# Fitting an antibody to the acidic face of a lipoyl-binding domain

The surface this antibody covers is a stretch of short strands and loops, rich in aspartate and glutamate, with small hydrophobic patches alongside. It belongs to a lipoyl-binding domain-containing protein from Solirubrobacterales. Every structure here is a prediction, and every change in binding comes from a computational model judging those predicted interfaces, with nothing measured.

Target sequence: MSDRVEIVIQDPGNTEEVEIVGIEVKVGDTVAEGDALLEVATDKANMDMEAPSAGTVAEILVSEGDIVPVTQVLMVLES

Starting antibody Fv: VH: QVQLVESGGGLVKPGGSLRLSCVSSGFNFERQRMSWVRQAPGGGLEWVANISPRSTRVYYVDSVKGRFTSSRDNTKNSLFLQLNSLRAEDTGIYYCTRGQSGFKNWGQGTLVTVSS VL: DVVLTQSPLSLPVILGQPASISCRSSQSLVFFNGENYLNWFQQRPGQSPRRLIYKASKRDSGVPERFSGSGSGTDFTLEISRVEAEDVGIYYCMQSLNQSPTFGQGTKVEIK

This is the structural model for those sequences.
Amino acid sequence: MSDRVEIVIQDPGNTEEVEIVGIEVKVGDTVAEGDALLEVATDKANMDMEAPSAGTVAEILVSEGDIVPVTQVLMVLES
Amino acid sequence: QVQLVESGGGLVKPGGSLRLSCVSSGFNFERQRMSWVRQAPGGGLEWVANISPRSTRVYYVDSVKGRFTSSRDNTKNSLFLQLNSLRAEDTGIYYCTRGQSGFKNWGQGTLVTVSS
Amino acid sequence: DVVLTQSPLSLPVILGQPASISCRSSQSLVFFNGENYLNWFQQRPGQSPRRLIYKASKRDSGVPERFSGSGSGTDFTLEISRVEAEDVGIYYCMQSLNQSPTFGQGTKVEIK
């Protein structure tokens, strides 16, 4: 049984929405801790969301150009 | 062990061109955002460019926009910086760096000298 | 542009004594999750820069415990609890708030 890890913005402060600027991986890709998964932006910051641990990309729940709530699960990794 | 090795520096006259390369090993290059950072003769550091893992987004410092172009070949673990229309203020040591949020690894640098 | 101002620019130190370097940002570096996007680098003579601290206070792997980072918002500090001879070099702060990072001017640390 594989462990599932949801990739979501943790503790967004007062930010309500983010833009998905780019997606760096595809479903089925293997990633290591620290690998770039996707780039997100607000009006004040632009940063990569990085893999918290090694795993395989199981699901991608957003598309490039989307504007989503900060509570949106962006991606799922399985180990 | 992570290694980044820059090459392609040299002496050129103003208006000239150079192509810098950085060959990497010891990490999954295709998964990493890569940057170029330069160091002026007085020691100051300036980020120059970064390029996303799949080359879909490239960012530049304003002073080099339109003159410098970064690219990468993920099959060769190689990062490139094309330097055109060089100016004296472009003189410095050019480093390739790994990552977006803190420049985790740096190469040893390659010297670019722009002088008449 | 985010401007980082380091103080002092030259720091003579005594072996075995503490040393401290300040970095002030023209704007807050606190964004998502309360993290401070401020980094510290060491450049020993003749070498390329090496990261010491990221996200204001997190020590990179292999960095001695005598190095610590602190601060938040606009004011940050790098401390060396007991200076050793190998700590000679230039120290830079850098903000990584977005895809256009900027550096402080550098602080040259040398033994008295």

Numbering runs sequentially along each chain. Antibody residues carry a VH or VL label, and unlabelled residues belong to the target.

At the start, VH faces the acidic residues Glu24, Asp29, Asp35, Glu39 and Asp48, largely with arginines. VL lies against Thr42, Ala45, Asn46 and Met47. Each variant is built on the best design so far and compared with it.

## CDR-H2 and the Glu24 edge

The first variant pairs VH S55G with VL E35D, and computed binding goes up. Neither position touches the target steadily, before or after. Next door, however, VH Arg54 gains hydrogen bonds to the Ile23 backbone and, through its own backbone, to Glu24, while moving away from the like charge of Lys26. A flexible glycine may let the loop settle, though the credit cannot be divided. Both substitutions carry forward.

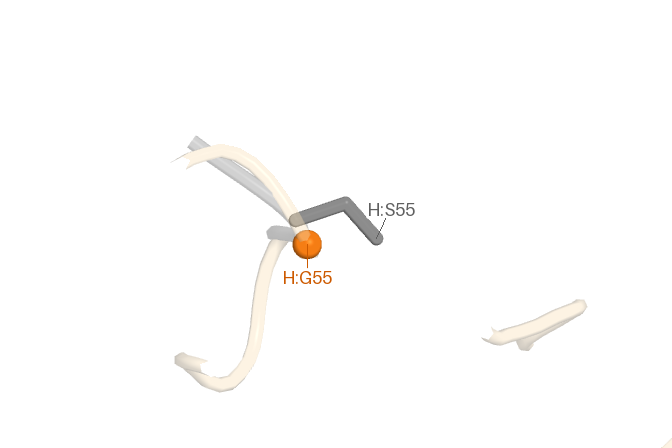
VH S55G, with no target residue near enough to draw; in the close-ups, old side chains are gray, new ones orange and target residues blue. Only one of the repeated predictions is pictured each time, with dashes for its possible hydrogen bonds; the text counts only contacts that most of the models share.

With VH S52T and VH R54Y, computed binding goes down. VH Thr52 rests more fully against Glu24 than the serine does. VH Tyr54 lies along Glu24, Val25 and Lys26 and hydrogen-bonds to Asp29, but gives up the arginine's salt bridges to Glu24 and Glu64. Added packing seems a poor trade for charge here, and the pair is dropped.

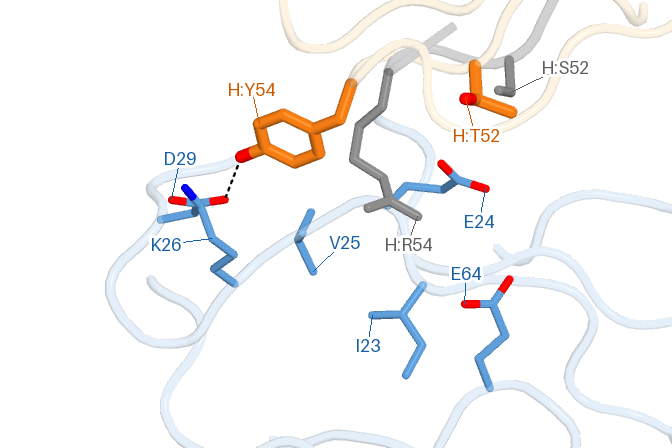
VH R54Y and VH S52T beside Ile23, Glu24, Val25, Lys26, Asp29 and Glu64.

Combining VH S52R with VL N98G sends computed binding down sharply, leaving no reliable pose. The original VH Ser52 only grazes Glu24, and VL Asn98 brushes Asn46 and Met47. Arginine might crowd the site, or glycine might loosen CDR-L3, but there are no new contacts to judge by.

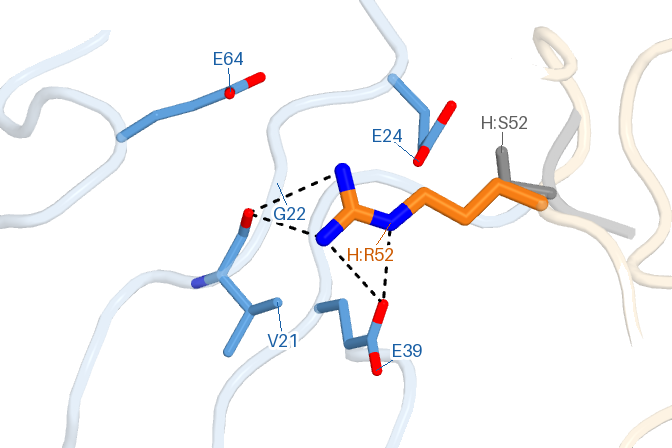
VH S52R with Val21, Gly22, Glu24, Glu39 and Glu64.

## Around Glu39 and Asn46

Computed binding goes down for VH Q100V with VL Q99R. VL Arg99 makes a salt bridge to Glu39, but the glutamine's backbone hydrogen bond with Asn46 disappears. VH Val100 also loses the contact with Asp48. Even on this acidic surface, a new salt bridge does not ensure a net gain.

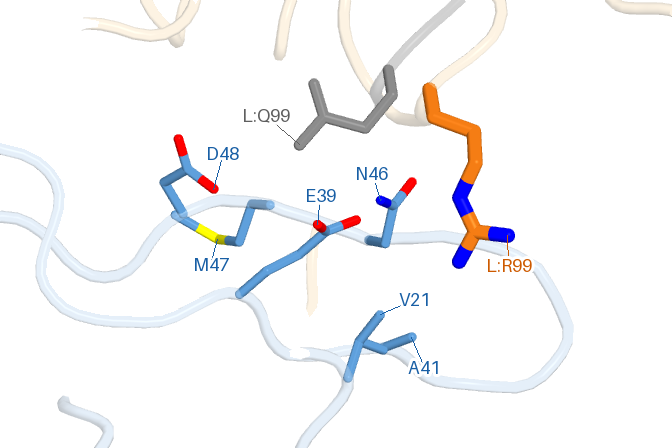
VL Q99R near Glu39, Asn46, Met47 and Asp48.

Next come VH R57K and VL L97K: computed binding falls steeply, and the complex cannot be placed with confidence. In the best design so far, VH Arg57 lies over Val21 and Gly22 while bridging Glu24 and Glu39, and VL Leu97 rests on Ala45. Lysine may lack the arginine's broad bonding geometry, or sit badly against alanine's methyl group.

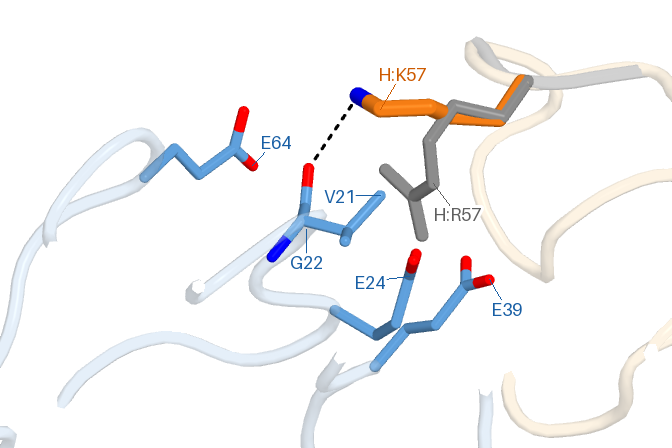
VH R57K with Val21, Gly22, Glu24, Glu39 and Glu64.

On its own, VL N98S brings computed binding down. The asparagine's light touch on Asn46 and Met47 vanishes, and VH Gln100 comes off Asp48. New hydrogen bonds from VL Gln99 to Asn46 and VH Arg31 to Ala36 apparently do not compensate.

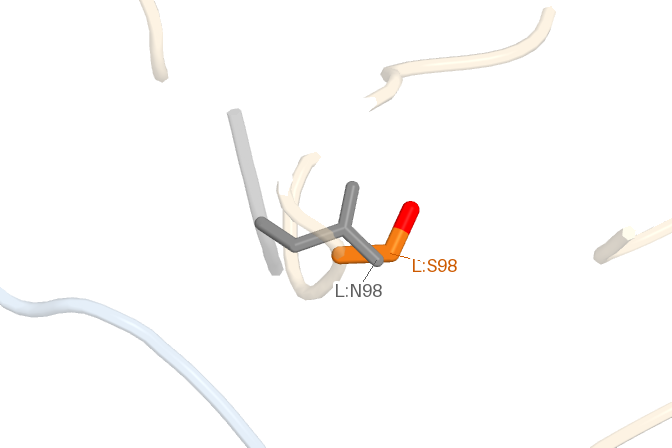
VL N98S, with the old binder laid onto the new pose and no target residue in drawing range.

## CDR-H3 and the Asp48 region

VH F103L takes computed binding up. Neither side chain has steady contact with the target, yet VH Gln100 now hydrogen-bonds to Glu50 and the Gly34 backbone, and VH Arg31 pairs backbone to backbone with Ala36. The smaller leucine plausibly lets the loops sit differently. This becomes the best design so far.

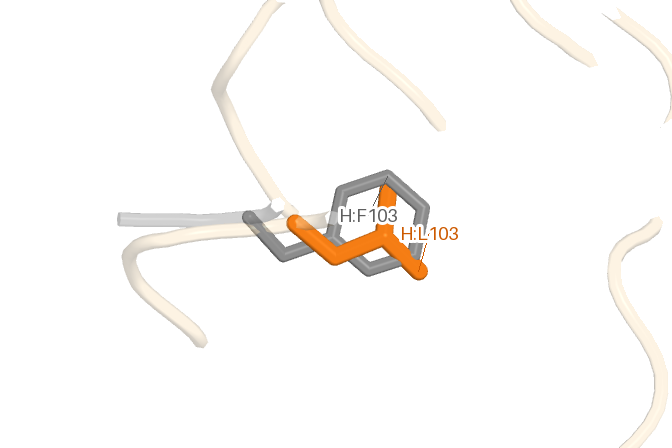
VH F103L, with no target residue close enough to show.

When VH R33K is tried, computed binding goes down a long way. The arginine forms salt bridges with Glu39 and Asp48, whereas lysine reaches only Asp48. VH Gln100 also loses Glu50, although VH Gln32 picks up Asp35. In this setting, keeping the charge is apparently not enough, so the arginine stays.

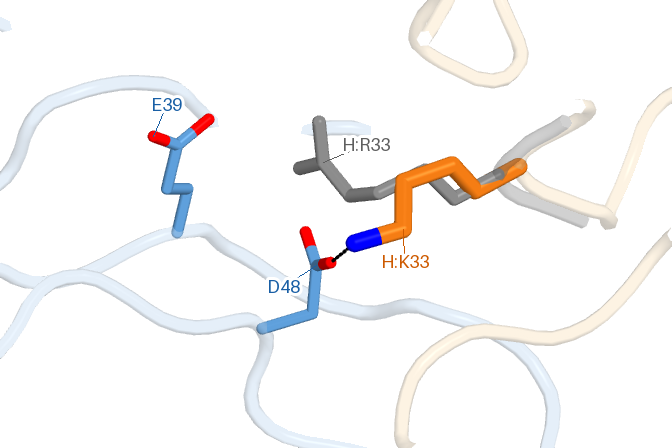
VH R33K with Glu39 and Asp48.

## Met47 and the neighbouring loops

For VH S52T with VL Y37R, computed binding drops heavily and no dependable pose emerges. VL Tyr37 normally lies against Met47, a natural pairing of aromatic ring and sulfur-bearing side chain. A charged arginine probably suits it less, but the threonine, replacing a serine that skims Glu24, could also contribute.

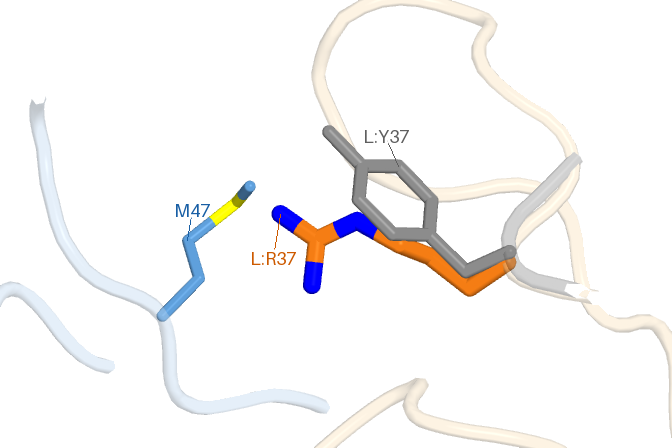
VL Y37R beside Met47, with the variant laid onto the earlier design's pose.

VL S100P produces a large fall in computed binding. Neither serine nor proline holds a target contact, so the effect looks indirect. VH Arg54 loses its backbone bond to Glu24, VH Arg57 its packing on Glu39, and VH Gln100 trades Gly34 for Asn46. Proline's rigid ring may reshape CDR-L3 and shift the whole fit.

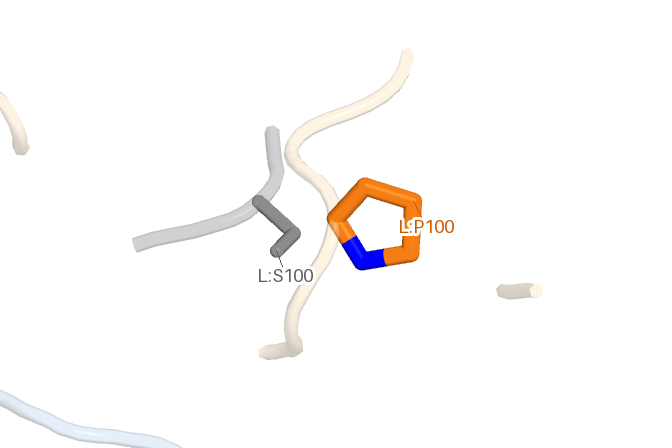
VL S100P, with no target residue near enough to appear.

## CDR-H1 and the carboxylates

Under VH R33Y plus VH R54A, computed binding goes far down. VH Tyr33 makes broad contact, hydrogen-bonding to Glu24 and Glu39 and touching Ala36 and Asp48, but it forms no salt bridges. VH Ala54 scarcely reaches Glu24, and VH Tyr59 loses its hydrogen bond to Glu39. Removing so much positive charge from an acidic face is the likely cost.

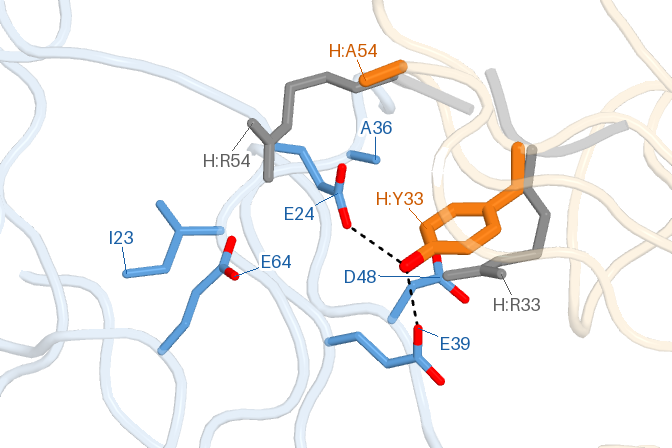
VH R33Y and VH R54A among Ile23, Glu24, Ala36, Glu39, Asp48 and Glu64.

Computed binding also goes down sharply with VH R31N. The arginine lies across Asp29 and Asp35, forms a salt bridge with Asp29, and bonds to the backbones of Thr30 and Ala36. The short, neutral asparagine keeps only a faint touch on Asp35, suggesting that this position needs reach and charge.

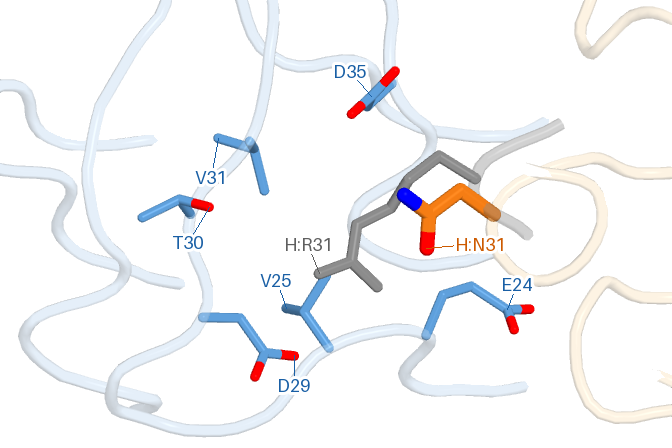
VH R31N with Asp29, Thr30, Val31 and Asp35.

VH R33K returns alongside VL S96I, and computed binding goes up. VH Lys33 again gives up Glu39, here packing against Asp48 as well as pairing with its charge. VL Ile96 just reaches Met47, which the serine does not, and VH Ser101 gains a backbone hydrogen bond to Glu50.

Since the lysine alone lowers computed binding in the same background, the isoleucine makes the difference. Its slight contact hardly explains that, so it may work by adjusting how the loops pack. Both substitutions enter the best design so far.

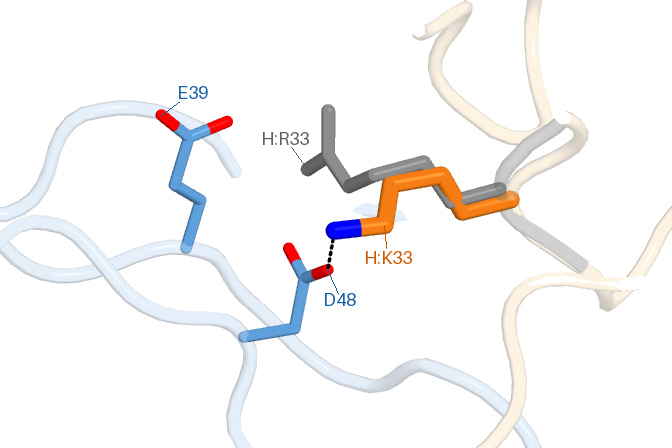
VH R33K next to Glu39 and Asp48.

## The VL rim and CDR-H3

Together, VL N33D and VL N98S push computed binding far down. In the best design so far, VL Asn33 hydrogen-bonds to the Gln10 backbone and VL Asn98 to that of Asn46. Neither replacement keeps a steady contact. Aspartate lacks asparagine's side-chain hydrogen-bond donor and adds negative charge near Asp11, which may both count against it.

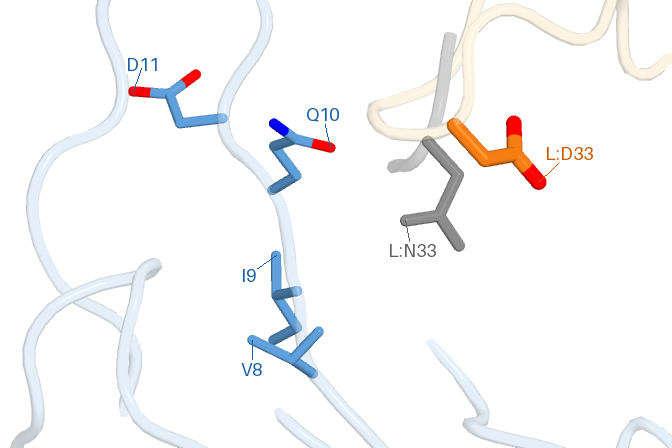
VL N33D near Val8, Ile9, Gln10 and Asp11.

A lone VH Q100T gives a steep drop in computed binding. The glutamine rests on Gly34, while threonine lies against Ala36, Asp48 and Glu50. Touching more residues does not help, perhaps because the branched side chain covers carboxylates without hydrogen-bonding to them.

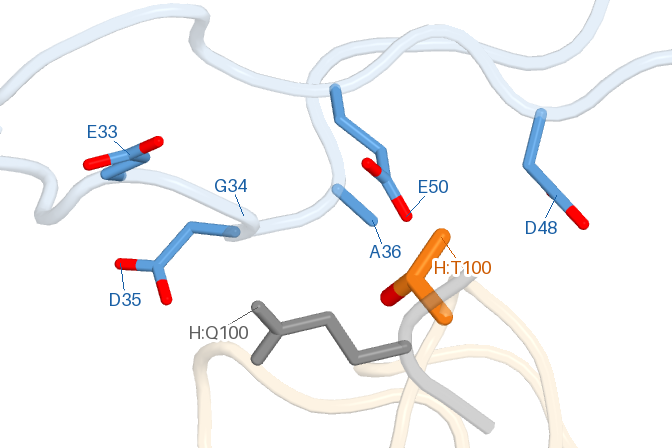
VH Q100T with Gly34, Ala36, Asp48 and Glu50.

Tried singly in this background, VL N98S sends computed binding down. Serine loses the bond to the Asn46 backbone, presumably for lack of reach, and VH Arg57 and VL Gln99 stop packing against Glu39. The drop is milder than with VL N33D included, suggesting that the aspartate carries its own cost.

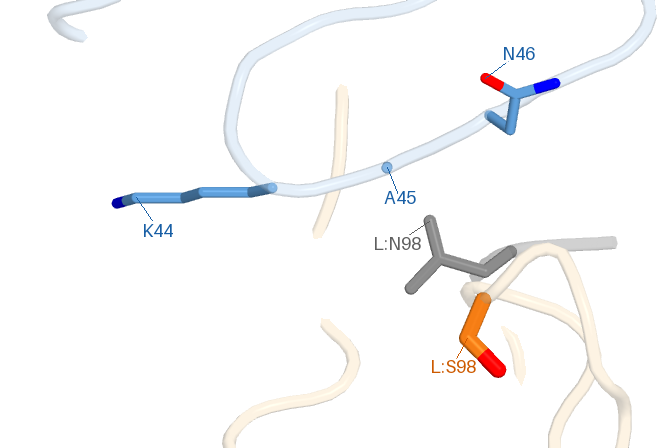
VL N98S beside Lys44, Ala45 and Asn46.

The pairing of VH Y59G and VL F31V takes computed binding down by a wide margin. Glycine removes the tyrosine's hydrogen bond and packing at Glu39. Valine only grazes Ala45, where phenylalanine covers Thr42, Lys44 and Ala45. Either missing ring could account for the loss.

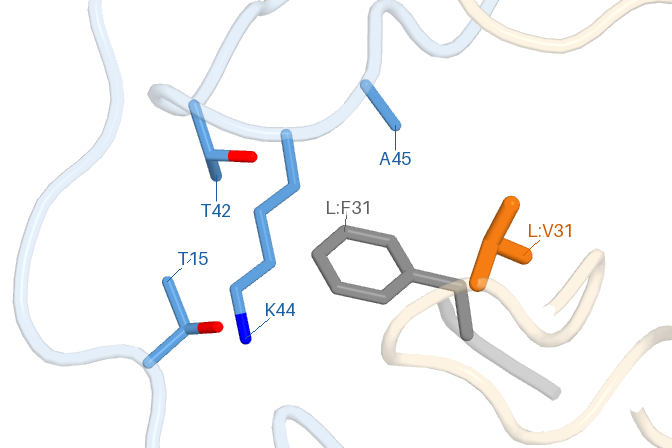
VL F31V with Thr15, Thr42, Lys44 and Ala45.

With VH Q100T and VL N98T, computed binding again goes down heavily. VH Thr100 exchanges Gly34 for Ala36 and Glu50, while VL Thr98 brushes Lys44 and Asn46 without the asparagine's hydrogen bond. VH Q100T is costly alone, so the VL substitution's share is unclear.

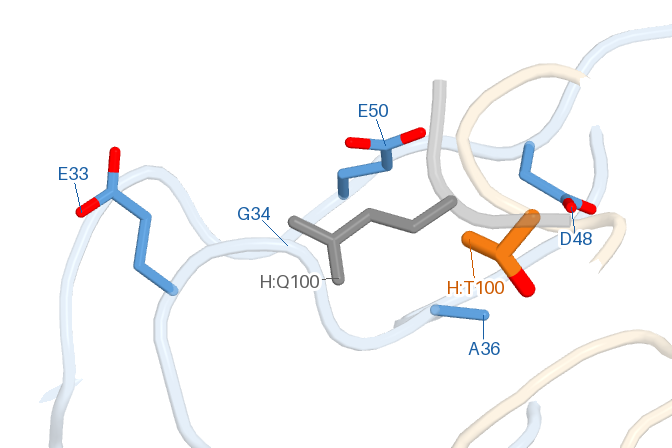
VH Q100T among Glu33, Gly34, Ala36, Asp48 and Glu50.

## The whole interface

The best design overall carries VH R33K, VH S55G, VH F103L, VL E35D and VL S96I. Its computed binding is far above that of the start, and its predicted interface is confident.

Final Fv: VH: QVQLVESGGGLVKPGGSLRLSCVSSGFNFERQKMSWVRQAPGGGLEWVANISPRGTRVYYVDSVKGRFTSSRDNTKNSLFLQLNSLRAEDTGIYYCTRGQSGLKNWGQGTLVTVSS VL: DVVLTQSPLSLPVILGQPASISCRSSQSLVFFNGDNYLNWFQQRPGQSPRRLIYKASKRDSGVPERFSGSGSGTDFTLEISRVEAEDVGIYYCMQILNQSPTFGQGTKVEIK

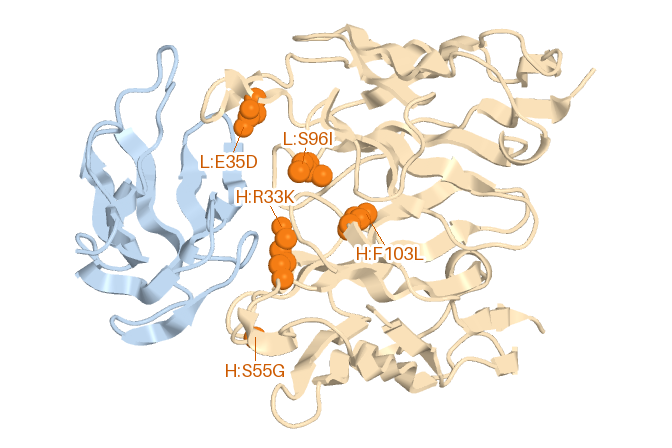
The final complex, with the target pale blue, the binder pale orange and side chains that differ from the start shown as orange spheres.

The predictions favor long, positive side chains facing the carboxylates: VH Arg31 at Asp29, VH Arg54 at Glu24 and Glu64, and VH Arg57 at Glu24 and Glu39. VH Arg31 has the clearest support, since the other arginines are only changed in pairs of substitutions. VH position 33 supplies a positive charge for Asp48, with lysine favored only alongside VL Ile96.

Around those charges, the modelled interface uses rings and hydrophobic side chains: VH Tyr59 on Glu39, VL Phe31 and VL Leu97 on Ala45, and VL Tyr37 on Met47. It also prefers amides at VL Asn33 and VL Asn98, which bond to the target's backbone, and at VH Gln100 beside Gly34.

The predictions weigh against neutralizing the basic residues, shrinking the rings, shortening the amides, adding an acid near Asp11 or placing proline at VL position 100. They favor keeping the main contacts intact and tuning the residues just behind them, such as VH Leu103 and VL Ile96.